# A nanobody against a Rubisco small subunit domain

The starting design is a nanobody (VHH) that lays its CDR2 and CDR3 loops against a helix of its target, a ribulose bisphosphate carboxylase small subunit domain-containing protein from Cylindrospermopsis. All structures and binding effects here are computed estimates that only experiments could confirm.

Target sequence: MVGIHQFPTDSLPKYGLLHLYPVFGQNSPPLSLVTLDTQEKIRQVLSQGYKITVEYVDKRRFSMGSWQTCGNLHISDYAQAVFALESCLLEHAGEYVRLVVIDPKLKRRVIETIIQRP

Starting nanobody: QVQLVESGGGSVQAGGSLRLSCAASGKTSSIKVMGWFRQAPGKEREGVAALLTKIGFTYYADSVKGRFTVSLDNAKNTVYLQMNSLKPEDTALYYCAARKRLVGRSDPFEDFDYWGQGTQVTVSA

This is the structural model for those sequences.
Amino acid sequence: MVGIHQFPTDSLPKYGLLHLYPVFGQNSPPLSLVTLDTQEKIRQVLSQGYKITVEYVDKRRFSMGSWQTCGNLHISDYAQAVFALESCLLEHAGEYVRLVVIDPKLKRRVIETIIQRP
Amino acid sequence: QVQLVESGGGSVQAGGSLRLSCAASGKTSSIKVMGWFRQAPGKEREGVAALLTKIGFTYYADSVKGRFTVSLDNAKNTVYLQMNSLKPEDTALYYCAARKRLVGRSDPFEDFDYWGQGTQVTVSA
């Protein structure tokens, strides 16, 4: 195994899953399009019993609020939520992507956070 | 089109390890998600692991987390499933699968387009 090469901390986001430690060789961690701050937010809301839906919208329909669902509704599992968000960010590059937090007891959307803009 | 060929199955004692390989050929650049599935006798086929081919991001079923690792060798167009700490309940026919769409309908293990023939894994007590 070639040694692990680390970048200076000022060039890396916060660590979460080691996704942003590219090392040459077979043990390189996978890349992630989801920032550590967003990962922490997902953990926080899911641990509190909320659910997550990922949505997207193109530039022309953004002003009309015509968001569409990206993948599964009301996700409760952390790993599933991050995988859905990674998939949506890749599929809808150049579009708006947001997290929607749902309170399942109130059946209401309680937080809507844009995480990707064109 | 895409063809998938699994290899590396076999028999092993509980606690042992096996590494499965899935060689992809054809229009492999169209593949957005690679997955491993398994089906035990008398049970429904279930997803084991999935990998986003562009960035290497992975997802695992709860029953295999911490024991199985999926990885991709882009130079060889080959996906691996490293299976450690094997249990008799891991006994199944293991399939490699590929999906052309990044987003499935309801979970990471839906809407796979291409399937391999399967390779048998048997774990004895």

Numbering is sequential along each chain, with no antibody scheme. Binder A50, L52, F57, Y59 and P108 gather around F83 on the target helix. Farther along, binder K54, I55 and L102 meet target L90, while L102 and V103 reach target E91. Each mutant is compared with its parent, the best design so far, and all changes are in the binder.

## CDR2 against the helix

Problem: Does L52Y/Y59L favour binding or disfavour it?

Solution: It is predicted to disfavour it strongly. In the parent's CDR2, L52 packs against target F83, E86 and L90, while Y59 covers target A79, Q80 and F83 and hydrogen-bonds to Q80. The mutant has no reliable placement. Tyrosine may crowd position 52, and leucine at 59 lacks both ring and hydroxyl.

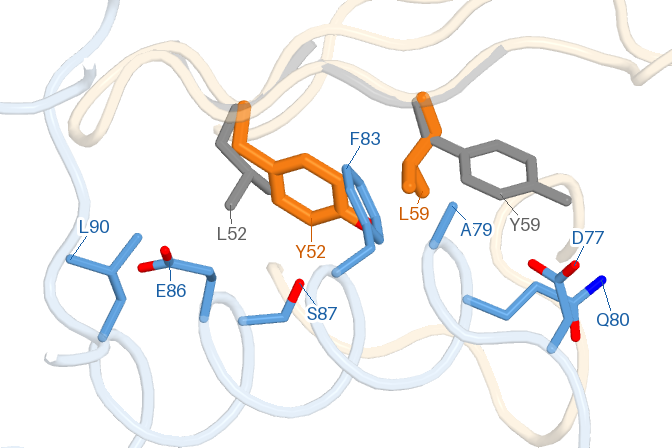
L52Y/Y59L near target Q80, F83, E86 and L90, with old side chains gray, new ones orange and target residues blue. Dashes in these pictures mark polar contacts in a single prediction; the text follows the consensus of the predictions, so the two can differ.

Problem: Is T58G/Y59A/V103T harmful or helpful to the complex?

Solution: Harmful, by prediction, and the pose becomes uncertain. T58 only grazes target F83, but alanine removes Y59's broad contact surface, and threonine adds a polar group where CDR3's V103 packs against target C70, S87 and E91. Either could weaken the fit, as could a more flexible backbone at 58.

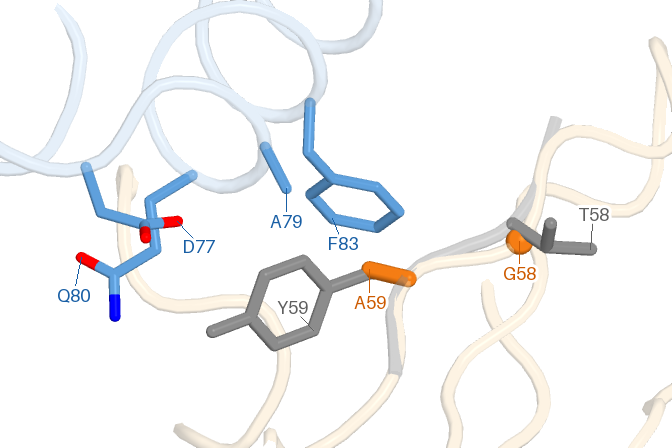
Y59A and T58G beside target A79, Q80 and F83.

Problem: If we introduce I55T/F57L/R105K, should we expect the binder to improve?

Solution: Yes, improvement is expected, and this becomes the parent. I55 had a backbone hydrogen bond to target L31 and packed against L31, L33 and L90. In the shifted pose, T55 packs against target E86 and L90 and hydrogen-bonds to E86, a natural partner for a hydroxyl. L57 keeps phenylalanine's contacts with target V82, F83 and E86. In CDR3, position 105 stays peripheral and P108 gains target Q80. The new bond may help, but the changes share the credit.

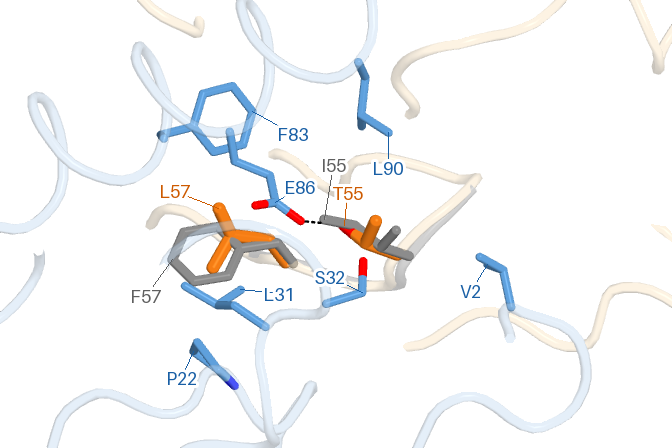
F57L and I55T among target L31, F83, E86 and L90.

## The two loops around target L90

Problem: Does L52K/L102V favour binding or disfavour it?

Solution: The model strongly disfavours it and finds no dependable pose. The parent's L52 rests on target F83 and E86, and its L102 on target L90 and E91. Although lysine could pair with E86, burying its charge beside F83 is probably costly. Valine's branching close to the backbone may also disturb CDR3.

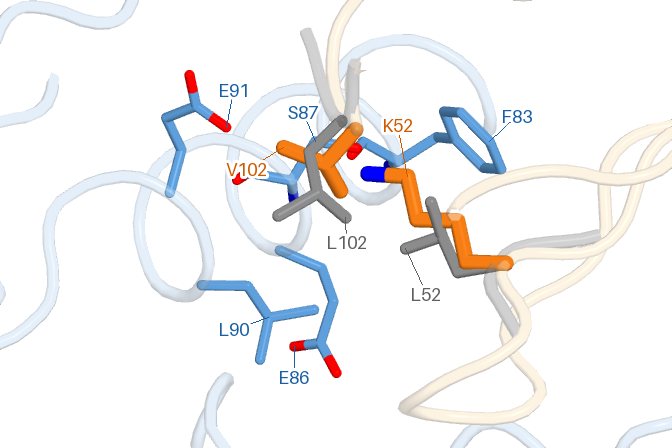
L52K/L102V near target F83, E86, L90 and E91.

Problem: Is T55W/L57I harmful or helpful to the complex?

Solution: Very harmful, the prediction says, with no settled binding position. Tryptophan replaces the small hydroxyl-bearing side chain bonded to target E86 with a bulky ring. Isoleucine reshapes the side chain lying against target V82, F83 and E86. Crowding at 55 is plausible but unproven.

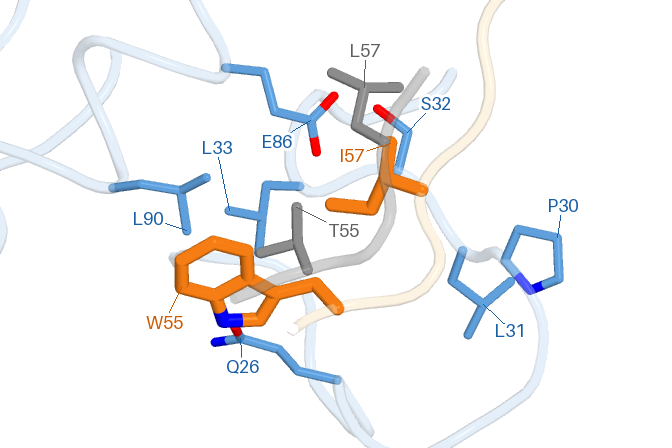
L57I and T55W near target L31, S32, E86 and L90.

Problem: With L102M/V103W, should we expect the binder to improve?

Solution: No, expect a steep decline. These CDR3 neighbours cover target C70, S87, L90 and E91 in the parent, but the mutant cannot be placed with confidence. Methionine is flexible and roughly leucine's size, so the likelier difficulty is fitting tryptophan into valine's space.

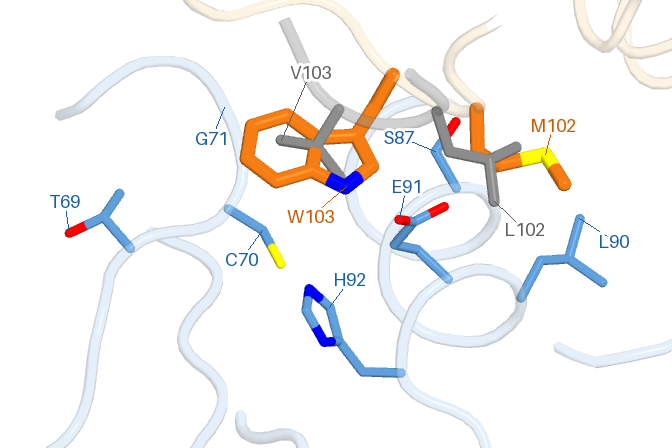
V103W and L102M beside target C70, S87, L90 and E91.

Problem: Does L52I/T55Q/D107H favour binding or disfavour it?

Solution: It is computed to disfavour it heavily, leaving the pose unresolved. Isoleucine keeps position 52 hydrophobic beside target F83, and CDR3's D107 only brushes target Q80. Glutamine can donate hydrogen bonds, but may be too long to reproduce T55's bond to target E86.

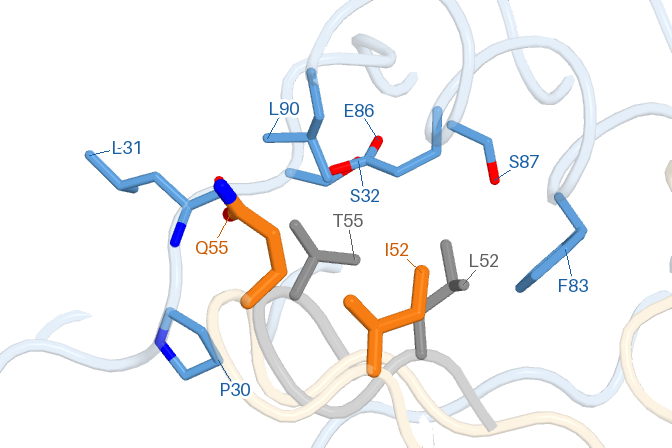
T55Q and L52I near target L31, F83, E86 and L90.

Problem: Is L52I/D107T harmful or helpful to the complex?

Solution: Helpful, in the prediction, and both changes carry forward. I52 retains leucine's packing on target F83 and E86, and T107, like the aspartate, hardly meets target Q80. As the pose shifts, binder L102 gains target S87, while binder S106 loses a backbone hydrogen bond to target N72. These contacts do not clearly explain the gain. Since isoleucine is tolerated here, the previous decline more likely involves T55Q or D107H.

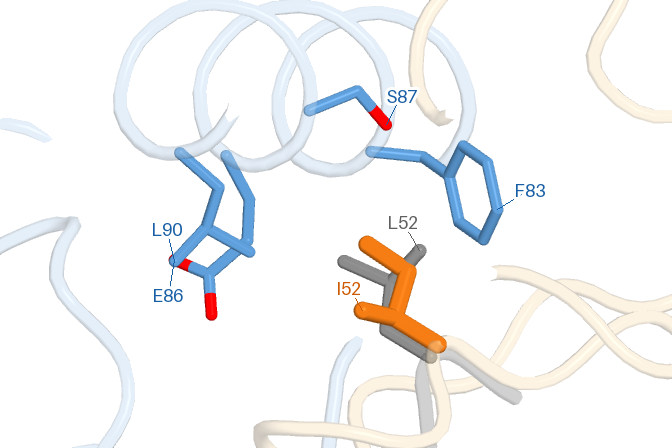
L52I beside target F83, E86, S87 and L90.

## The rim of the interface

Problem: If we introduce G56S/L57Y, should we expect the binder to improve?

Solution: No, a large decline is expected. CDR2 position 56 skims target P30 before and after. Y57 keeps leucine's contacts with target V82, F83 and E86 but loses V2. The pose moves, and target E91 loses both its hydrogen bond to binder L102's backbone and its packing with V103. The start accommodated a ring at 57, so the added hydroxyl or the loss of glycine's flexibility may matter more than size.

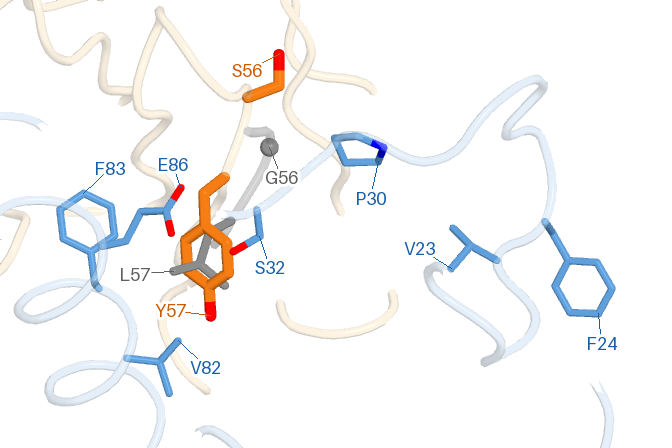
L57Y and G56S near target P30, V82, F83 and E86.

Problem: Does K54L/S106T favour binding or disfavour it?

Solution: It sharply disfavours predicted binding. CDR2's K54 packs against target L90, whereas leucine scarcely reaches it. Lysine's long carbon chain may supply that contact while its charge stays in water. CDR3's T106 remains marginal near target N72 and Q80. So small a contact loss does not fully explain the drop.

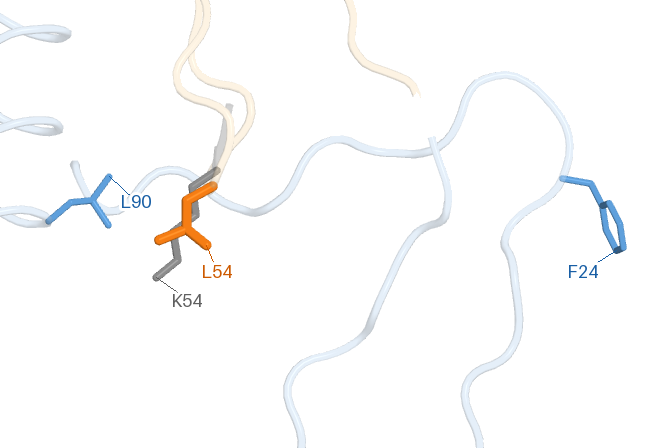
K54L near target F24 and L90.

Problem: Is T55V/L102S harmful or helpful to the complex?

Solution: It is modelled as very harmful. Valine resembles threonine without the hydroxyl: in the shifted pose it packs against target S32 and E86, but loses the E86 hydrogen bond and the L90 contact. S102 keeps leucine's backbone hydrogen bonds and packing with target S87 and E91, but also lets go of L90. Either change could contribute.

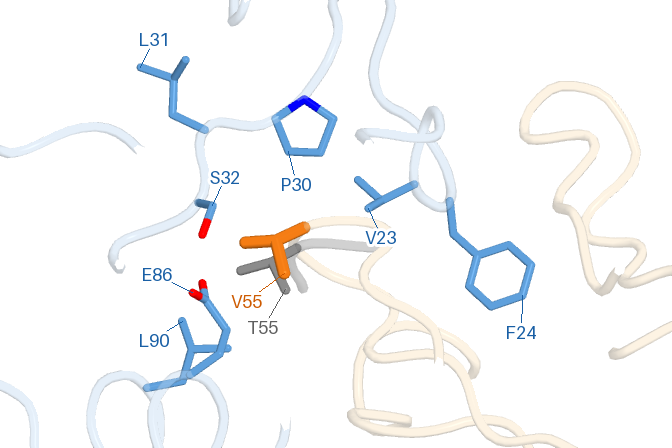
T55V among target S32, E86 and L90.

## Around target F83

Problem: With I52N/Y59R/R99K, should we expect the binder to improve?

Solution: No, expect a severe decline, with no trustworthy pose. Binder I52 and Y59 both pack against target F83, which CDR3's R99 touches only lightly. A polar amide and a charged arginine probably make poor replacements for that hydrophobic cover.

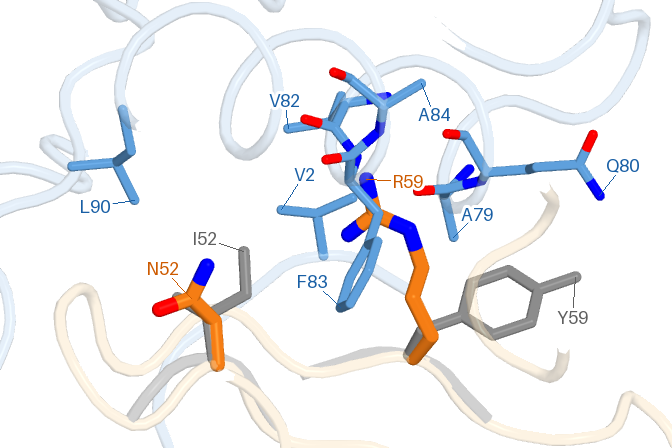
Y59R and I52N near target A79, Q80, F83 and L90.

Problem: Does T55W/T58I favour binding or disfavour it?

Solution: The prediction strongly disfavours it and yields no clear placement. T58 makes only glancing contact with target M1, V2 and F83, while T55 bonds to E86 and packs against L90. Both mutants carrying W55 fare badly, casting suspicion on the tryptophan without isolating it.

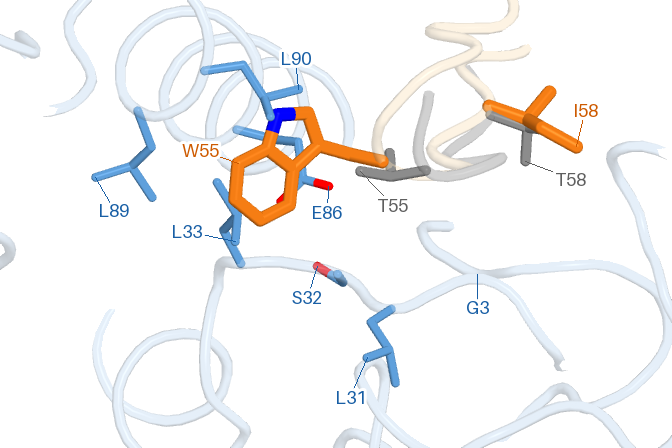
T55W/T58I near target G3, L31, E86 and L90.

Problem: Is I52N/T53V/Y59R harmful or helpful to the complex?

Solution: Very harmful, as computed, and the pose is again uncertain. CDR2's T53 has no consistent target contact. I52N/Y59R now appears in two poor mutants with different third changes, suggesting that disturbing the packing on target F83 is their shared problem.

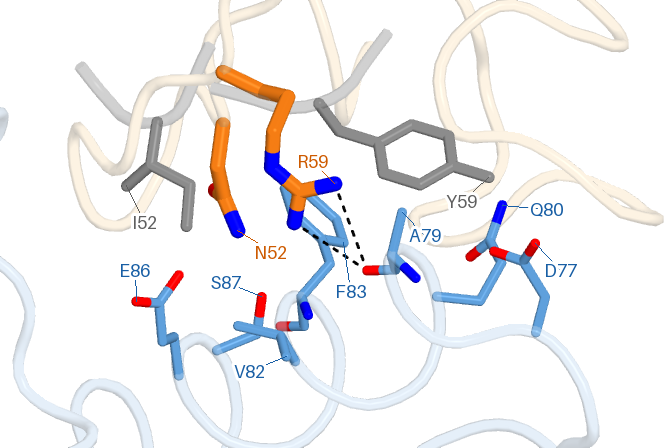
Y59R and I52N near target Q80, F83 and E86.

## CDR3 between target N72 and E91

Problem: If we introduce L102A/S106D, should we expect the binder to improve?

Solution: Yes, improvement is expected, and the mutant replaces its parent. A102 gives up target L90 but keeps the backbone hydrogen bonds and packing with S87 and E91. Where S106 only grazed target N72, D106 makes backbone hydrogen bonds with it in a shifted pose. That anchoring may drive the gain, though neither change is tested alone. A102 has the same partners as the earlier S102, hinting that T55V was that mutant's larger liability.

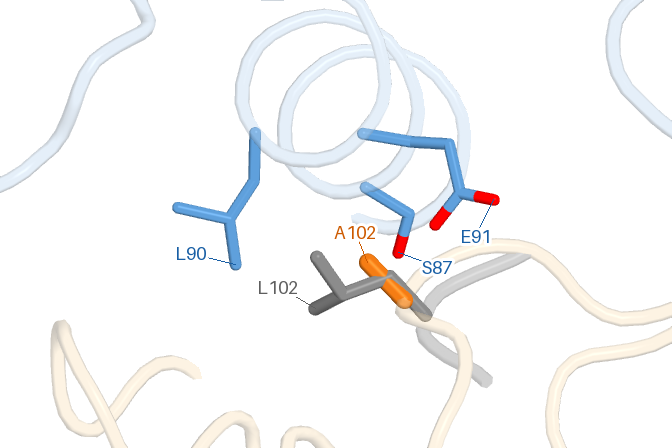
L102A beside target S87, L90 and E91.

## What this target wants

The best design carries L52I/I55T/F57L/L102A/R105K/S106D/D107T. It is predicted to bind far better than the start, with a confidently modelled interface.

Final nanobody: QVQLVESGGGSVQAGGSLRLSCAASGKTSSIKVMGWFRQAPGKEREGVAALITKTGLTYYADSVKGRFTVSLDNAKNTVYLQMNSLKPEDTALYYCAARKRAVGKDTPFEDFDYWGQGTQVTVSA

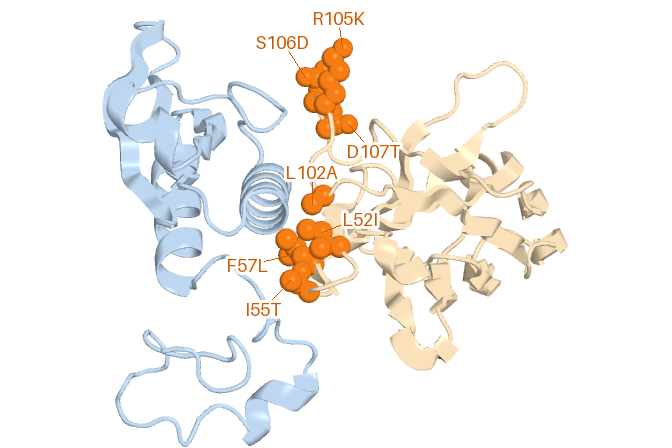
The whole final complex, with the target pale blue, the binder pale orange and side chains that differ from the start as orange spheres.

The predictions favour hydrophobic cover for target F83: binder A50 and P108, isoleucine or leucine at 52, leucine at 57 and tyrosine at 59. Beside these, they favour threonine at 55, hydrogen-bonded to target E86, and lysine at 54, lying against target L90.

In CDR3, they favour compact side chains and backbone hydrogen bonds. Binder A102 bonds to target S87 and E91, V103 packs against target C70, S87, C88 and E91, and D106 holds target N72. The unchanged binder R101 adds a salt bridge to target E91.

The predictions argue against polar or aromatic side chains at 52, replacing Y59, tryptophan at 55 or 103, and trading T55 for valine or glutamine. Every mutant combines changes, so these preferences remain inferences about the individual positions.